The target is the addiction module toxin RelE from Bacillota: MNKKQVLAELVKNLEECSERGYVFHPKFMYEFQVLLKNATGNEKEIFTLLVKQLNFLKELGTNVCKADSNEIIKNQDRDYYSLHLSGKNFNFRLLMAFDEKDTPKFLVAFYERAGKKKTDYTQYKKVLDSRFEEV

The starting nanobody, numbered sequentially along its chain, is: QVQLQESGGGLVQAGGSLRLSCAASGSFLFIIVEGWYRQAPGKQRELVAAIDFLGDIDYANSVKGRFTISRDNAANTVYLQMNSLKPEDTAVYYCNVRALLSRRRSRDYWGQGTQVTVSS

In silico complex, binder last:
Amino acid sequence: MNKKQVLAELVKNLEECSERGYVFHPKFMYEFQVLLKNATGNEKEIFTLLVKQLNFLKELGTNVCKADSNEIIKNQDRDYYSLHLSGKNFNFRLLMAFDEKDTPKFLVAFYERAGKKKTDYTQYKKVLDSRFEEV
Amino acid sequence: QVQLQESGGGLVQAGGSLRLSCAASGSFLFIIVEGWYRQAPGKQRELVAAIDFLGDIDYANSVKGRFTISRDNAANTVYLQMNSLKPEDTAVYYCNVRALLSRRRSRDYWGQGTQVTVSS
């Protein structure tokens, strides 16, 4: 899959999400763009995993935390979810929540460098709360 | 809707430089691809340069090595640095943005055009 095919597939999937009302915070989109730019050569694998996670979201809703290696991030006012895009040469986390209509909002994307350590999401709770309210 | 504001055109002597800017504003989720087309009198509109979401850049053969496209994602602005200008570069330059909008499919947006005139 070349870069043009990767972009076309990404756009197709994001159009479907947008038509369902999924929300993508502008800073999430920028962070994800940076992750993809720094993952040259791995785009096909990353994209395959993204489509898999989007299908889990569609099929499982709030139970997406039970799929794959995904995680729930318990918080005071709402739960957040960490969707894993992990392979041999990349380790991304896509942090999102569901709004009051159970519609996904994607809020933060980052590269997890912890290796075998469990990810500590405490540092993201304030930015998640802030970005959730911004969109 | 997306609005495009173009600037930077004008009259310049051959061998000179100009820098075009196109700022996108409005309600969109992200820009899929953006860039510049040009149309000289009596000719078809042609691609000059484009940059996509993944950073892949495409130039018309006639401008390679002389023109450089770049972008500032924070400002939603794309630039065309035009060096070593030739009379053949004289045209109306149009900004083009394909963007994904909330709750909609992607759409193409065009600027009103900016005249670039290169005198011999």

All structures here are predicted, and every change in binding is a computational model's assessment of them, not a measurement.

## Variant 1: F30Y and S106R

With F30Y in CDR1 and S106R in CDR3, predicted affinity falls sharply, so the starting design remains the template for further mutations. The nanobody's F30 rests against the target's hydrophobic L14 and M29, while S106 hydrogen bonds to the target's E15. The variant has no reliable docked position, but a hydroxyl may be unwelcome on that greasy patch, or arginine may crowd the space beside E15.

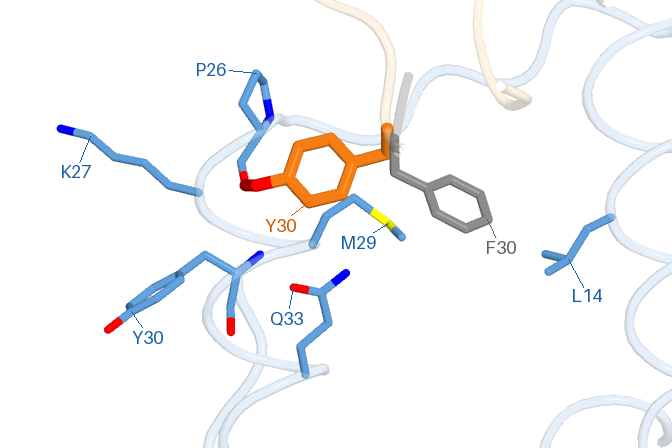
F30Y is shown near the target's L14, M29 and Q33, with the old side chain gray, the new one orange and target residues blue. Dashes in these pictures mark polar contacts in a single prediction; some don't hold up in repeat predictions, and the text doesn't count them.

## Variant 2: L29K, I32V and L100A

Combining L29K, I32V and L100A is predicted to diminish binding greatly. In the template, I32 lies against the target's L7 and V11, L100 covers its L14 and E15, and L29 only grazes the surface. Shortening I32 and L100 probably removes useful hydrophobic contact, while lysine brings a charge near the target's F24 and M29. No convincing complex emerges to distinguish these explanations.

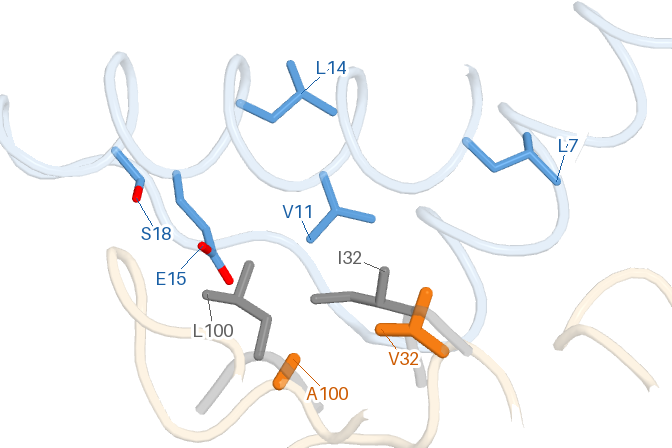
L100A and I32V appear beside the target's L7, V11, L14 and E15.

## Variant 3: R103I, R104F and R105K

Replacing a run of CDR3 arginines through R103I, R104F and R105K sends predicted affinity far down and leaves the binding mode uncertain. The template's R105 forms salt bridges with the target's E15 and E19. R103 makes a backbone hydrogen bond to the target's S18, which R104 merely brushes. Lysine keeps the charge at 105, but may span the glutamates less well than arginine's broad guanidinium group.

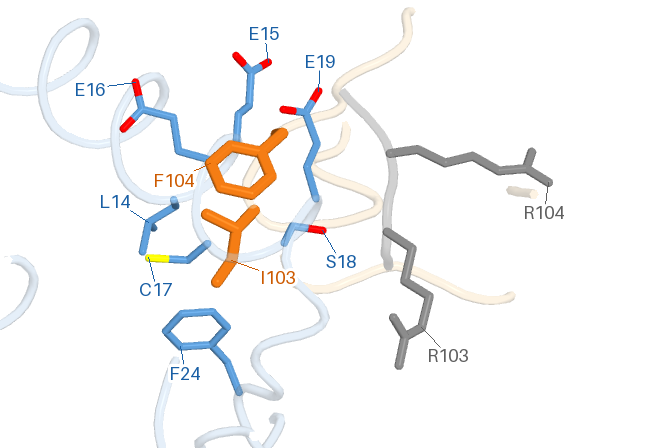
R103I and R104F are overlaid on the template's pose near the target's E15, S18 and E19.

## Variant 4: R104Y and S106H

R104Y and S106H together bring a large fall in predicted affinity. The nanobody's R104 has little contact to lose, whereas S106 sits close enough to hydrogen bond with the target's E15. The variant cannot be placed with confidence. As in variant 1, a larger residue at 106 may fit poorly, though the tyrosine could also be responsible.

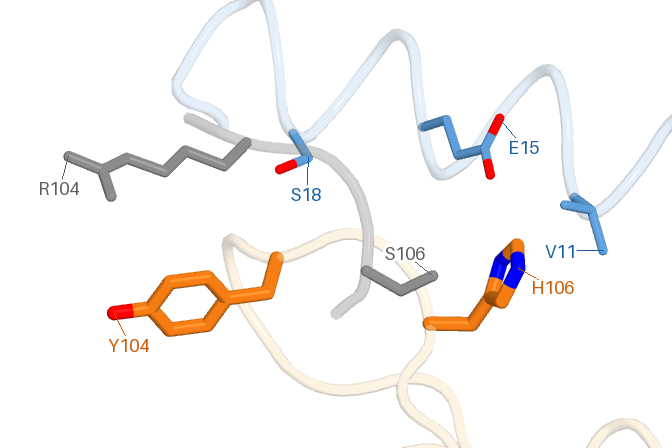
S106H and R104Y are drawn with the target's V11, E15 and S18.

## Variant 5: I32P, F53Y and L100I

Predicted affinity falls steeply with I32P, F53Y and L100I. All three alter residues that lean on the target's helices, including F53 in CDR2, which meets the target's L10, M29 and Q33. There is no trustworthy new interface to inspect. Proline could distort CDR1, tyrosine adds a polar group, and isoleucine branches closer to the backbone than leucine does.

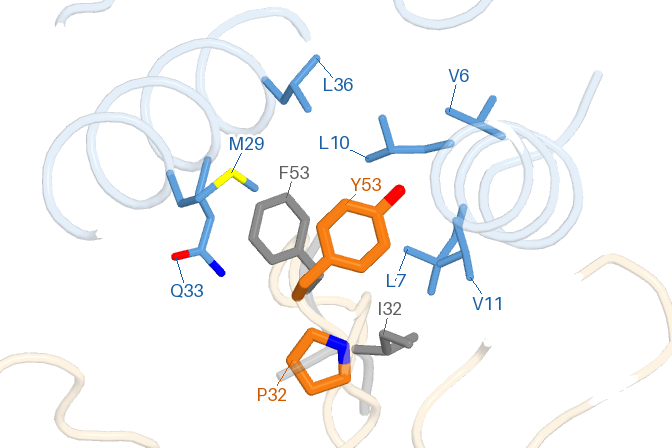
F53Y and I32P are superimposed on the template's pose beside the target's L7, L10, V11 and Q33.

## Variant 6: L54I, L100M and R103S

The mutations L54I, L100M and R103S are predicted to diminish binding, though less severely than the earlier ones. Residue 54 stays on the target's L7 but trades V6 and L36 for K3 and F47. Methionine at 100 only skims the target's L14 and S18, suggesting a looser fit than leucine's.

Serine at 103 preserves the backbone hydrogen bond to the target's S18. However, the nanobody's L101 loses its own bond to that residue, and R105 loses its salt bridge to the target's E15.

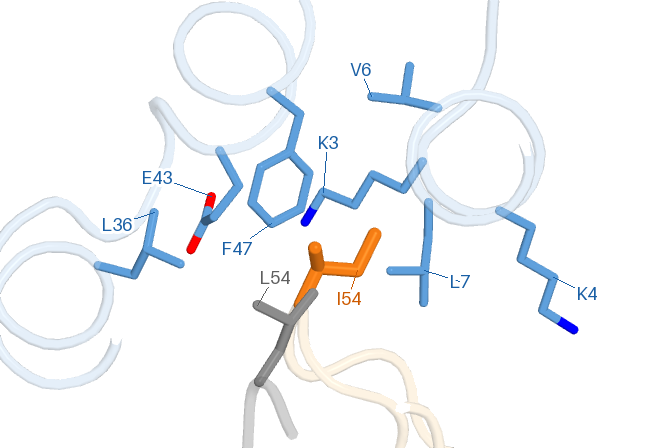
L54I is shown among the target's K3, V6, L7, L36 and F47.

## Variant 7: F30Y, F53L and L54A

With F30Y, F53L and L54A, predicted affinity drops far below the template's, and the docking is unresolved. Alanine at 54 probably cannot replace leucine's contact with the target's V6, L7 and L36. The variant also removes the ring at 53 and again adds a hydroxyl at 30, so several causes are plausible.

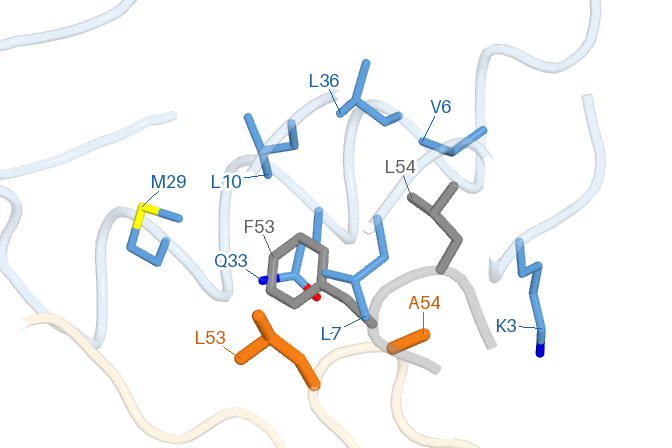
L54A and F53L appear with the target's V6, L7, L10, M29 and L36.

## Variant 8: F53S and R107E

With F53S and R107E, predicted affinity rises sharply, and this variant becomes the template. The nanobody shifts on the target. Where phenylalanine at 53 met the target's L10, M29 and Q33, serine touches F47. In CDR1, L29 now settles onto the target's F24 and M29, and F30 leaves M29 and gains the target's L7. The backbone hydrogen bonds from L101 and R103 to the target's S18 are lost.

Removing the bulky ring may let CDR1 sit more snugly on the hydrophobic surface. Residue 107 has no lasting contact before or after, but its charge reversal could still contribute.

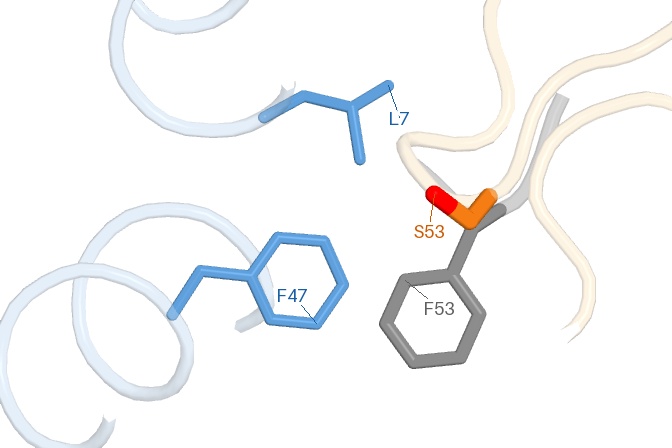
F53S is shown by the target's L7 and F47, with the old binder laid onto the new pose.

## Variant 9: L29I and D56S

Adding L29I and D56S to the new template is predicted to diminish binding substantially. Isoleucine at 29 keeps contact with the target's F24 but not M29. Serine at 56 gives up aspartate's salt bridges to the target's K3 and K4. Other contacts slip too, including that of F30 with the target's L36. The nanobody's R103 regains its backbone hydrogen bond, apparently too little to offset the lost packing and charge pairing.

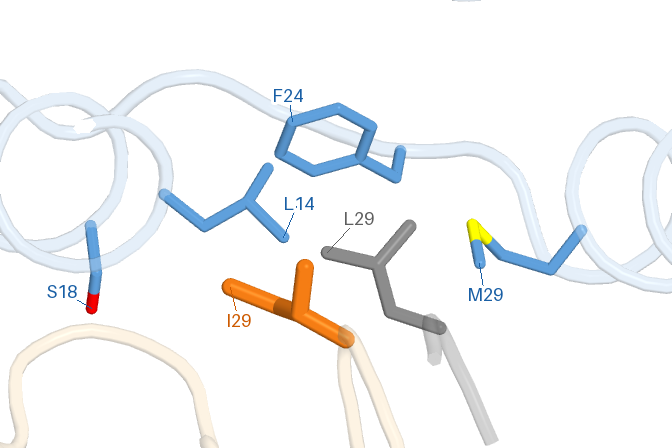
L29I is drawn beside the target's L14, S18, F24 and M29.

## Variant 10: F28Y, L54R and L101S

A steep fall in predicted affinity follows F28Y, L54R and L101S, with no dependable model of the complex. The template's L54 is tucked among the target's K3, L7, E43 and F47. Arginine there would put a positive charge near both hydrophobic side chains and lysines. That seems the likeliest problem, since F28 interacts through a backbone hydrogen bond and L101 hardly reaches the target.

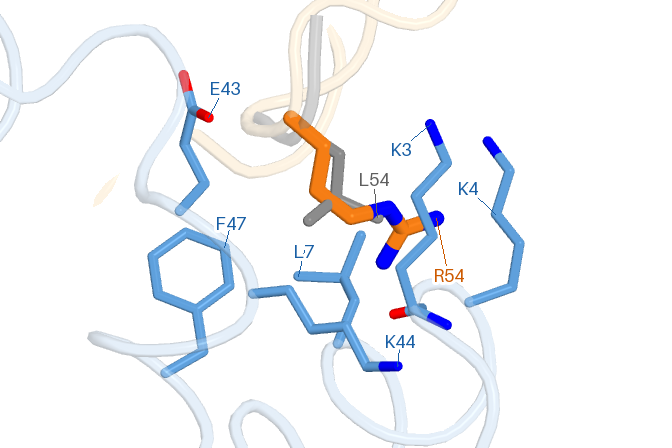
L54R is overlaid on the template's pose among the target's K3, K4, L7, E43 and F47.

## Variant 11: F28I and D56G

The pair F28I and D56G lowers predicted affinity by a wide margin. Residue 28 loses its backbone hydrogen bond to the target's Q33, and glycine at 56 has nothing to offer the target's K3 and K4. New contacts from the nanobody's I32 and L54 do not make up the difference. Together with variant 9, this suggests that the negative charge at 56 matters.

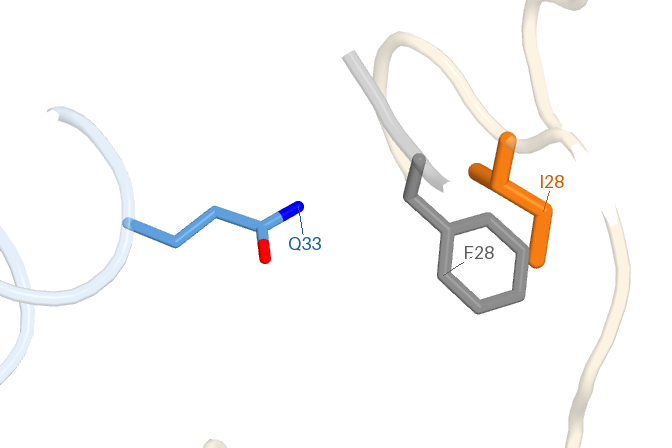
F28I appears next to the target's Q33.

## Variant 12: S27F, S53Y and R104Q

S27F, S53Y and R104Q are predicted to diminish binding markedly. Yet each new residue gains contact: F27 with the target's P26, Y53 with its L7 and L36, and Q104 with its S18. Meanwhile, F30 comes away from the target's L14, and D56 loses its salt bridge to the target's K3. Restoring a ring at 53 may displace more valuable interactions than it adds.

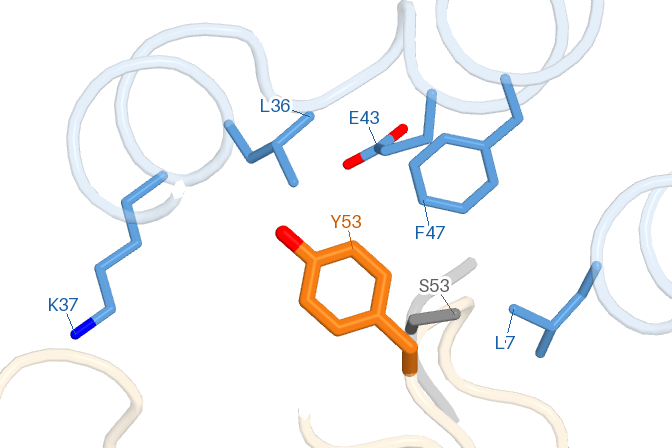
S53Y is shown with the target's L7, L36 and F47.

## Variant 13: L29A and R104G

Predicted affinity falls heavily with L29A and R104G. Alanine at 29 no longer reaches the target's F24 and M29, and the neighboring F30 exchanges the target's L7 and L14 for F32. Residue 104 stays at the fringe of the interface. Leucine at 29 thus appears to help position CDR1, although glycine may also make CDR3 too flexible.

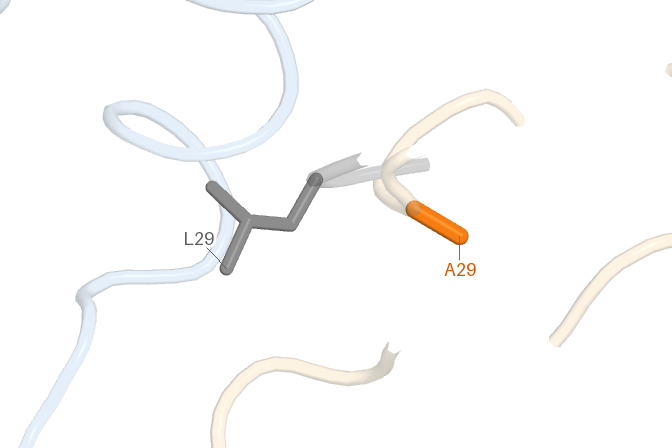
L29A is shown with the old binder laid onto the new pose and no target residue near enough to draw.

## Variant 14: L54D and L101S

Introducing L54D and L101S causes a large drop in predicted affinity and leaves no credible binding geometry. The template's L101 makes only glancing contact, so suspicion falls on 54. Although the target has lysines nearby, aspartate would also face its hydrophobic L7 and F47 and its negatively charged E43.

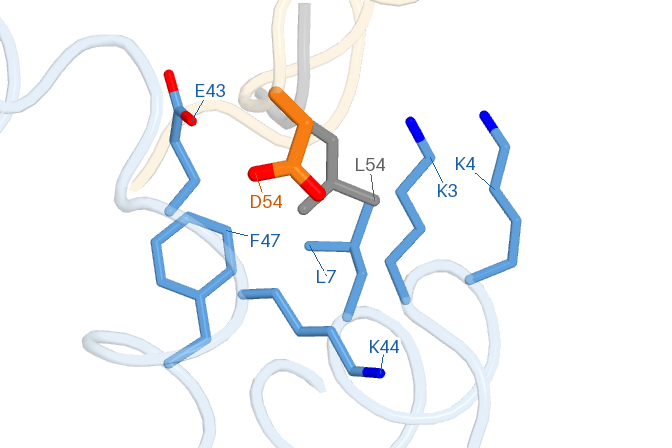
L54D is superimposed on the template's pose near the target's K3, L7, E43 and F47.

## Variant 15: S53I, L54N and R103T

The combination of S53I, L54N and R103T is predicted to diminish binding severely. Its contacts cannot be read reliably, but isoleucine adds bulk where serine meets the target's F47, and asparagine puts a polar amide into leucine's largely hydrophobic seat. The nanobody's R103 touches the target only lightly, making it a less obvious cause.

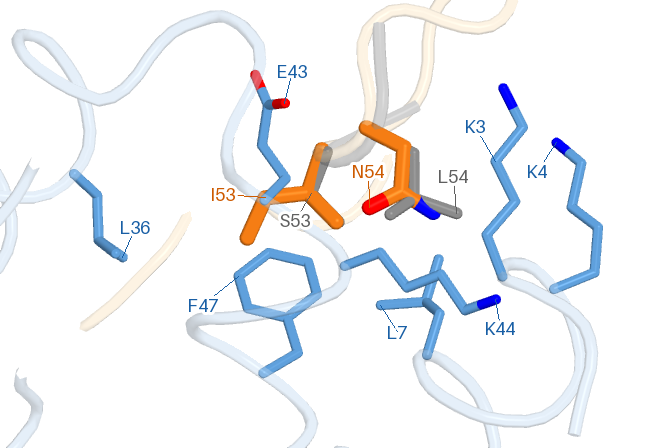
L54N and S53I are laid onto the template's pose beside the target's L7, L36, E43 and F47.

## Variant 16: F28Y, L54I and S106R

With F28Y, L54I and S106R, predicted affinity falls a long way. Y28 hydrogen bonds to the target's Q33, and I54 keeps leucine's partners while adding the target's V6 and K44. R106 replaces serine's hydrogen bonds to the target's E15 with a salt bridge, while D56 loses its bridge to the target's K3. These exchanges do not clearly explain so large a fall.

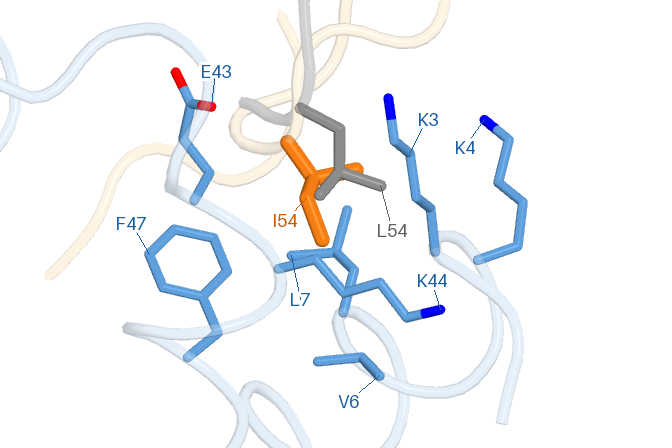
L54I is drawn among the target's K3, V6, L7, E43, K44 and F47.

## Variant 17: L29K and R103L

L29K and R103L leave predicted affinity much lower, with the nanobody's placement in doubt. Lysine at 29 would press a charge against the target's F24 and M29, where leucine supplies a hydrophobic match. Leucine at 103 replaces a charged residue that makes little contact, and its effect is unclear.

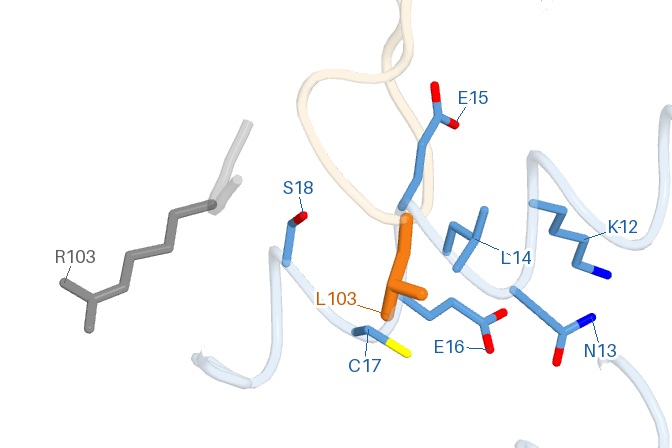
R103L is overlaid on the template's pose near the target's L14, E15 and S18.

## Variant 18: V33A, S102Y and S106G

Together, V33A, S102Y and S106G are predicted to boost binding, and all three are kept. Serine at 102 touched only the target's M29, whereas tyrosine extends across its V23 and F24 as well. Glycine at 106 sacrifices a side-chain hydrogen bond to the target's E15 but retains the backbone one, and L100 gains contact with the target's V11. Residue 33 has no persistent contact in either form. The tyrosine's wider hydrophobic coverage is a plausible source of the gain, though it is not tested alone.

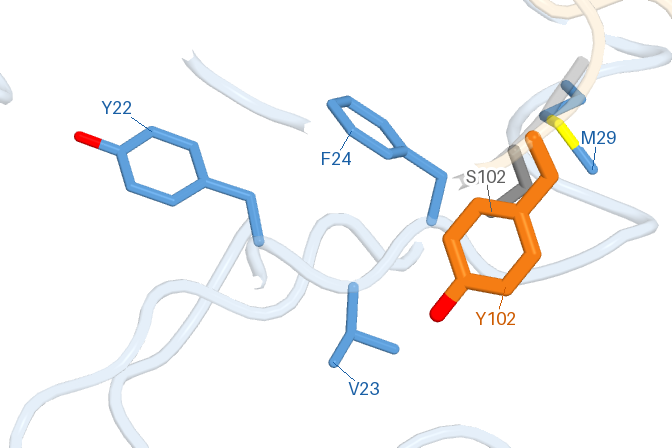
S102Y appears beside the target's Y22, V23, F24 and M29.

## The resulting design

Variant 18 is the best design overall, with predicted affinity far above the start. It carries V33A, F53S, S102Y, S106G and R107E: QVQLQESGGGLVQAGGSLRLSCAASGSFLFIIAEGWYRQAPGKQRELVAAIDSLGDIDYANSVKGRFTISRDNAANTVYLQMNSLKPEDTAVYYCNVRALLYRRRGEDYWGQGTQVTVSS

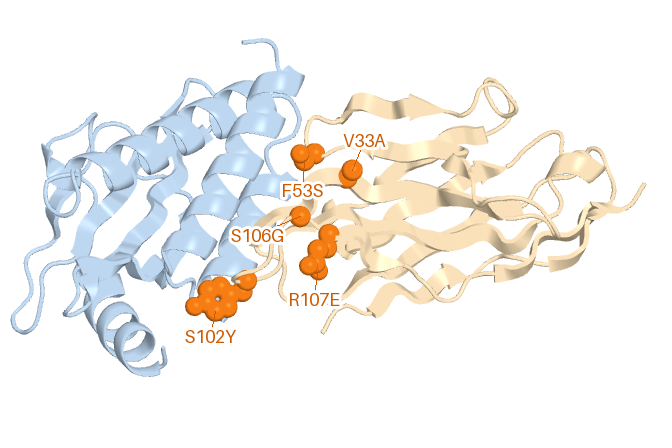
The final complex shows the target in pale blue and the nanobody in pale orange, with mutated side chains as orange spheres.

## What RelE wants from a binder

Because mutations always come in groups here, preferences at single positions are inferences. The predictions favor a hydrophobic center, with the nanobody's F30 against the target's L7, L10, V11, L14, L36 and F47, supported by I32 and L100. Leucine at 29 and tyrosine at 102 cover the patch around the target's F24 and M29. Leucine at 54 suits the site by its L7 and F47, alongside a small serine at 53.

Around that center, they favor complementary charges: the nanobody's D52 and D56 facing the target's lysines at 3 and 4, and its R105 facing the target's E15 and E19. A small residue at 106 preserves the backbone hydrogen bond to E15, and framework residues N73 and N76 hydrogen bond to the target's K37.

The predictions argue against shrinking or charging the nanobody's leucines at 29 and 54, adding a hydroxyl to F30, removing the acid at 56, or placing bulky residues at 53 and 106. Even swaps of leucine for isoleucine appear only in losing variants. Extra contact seems to pay when the existing hydrophobic fit and salt bridges stay intact.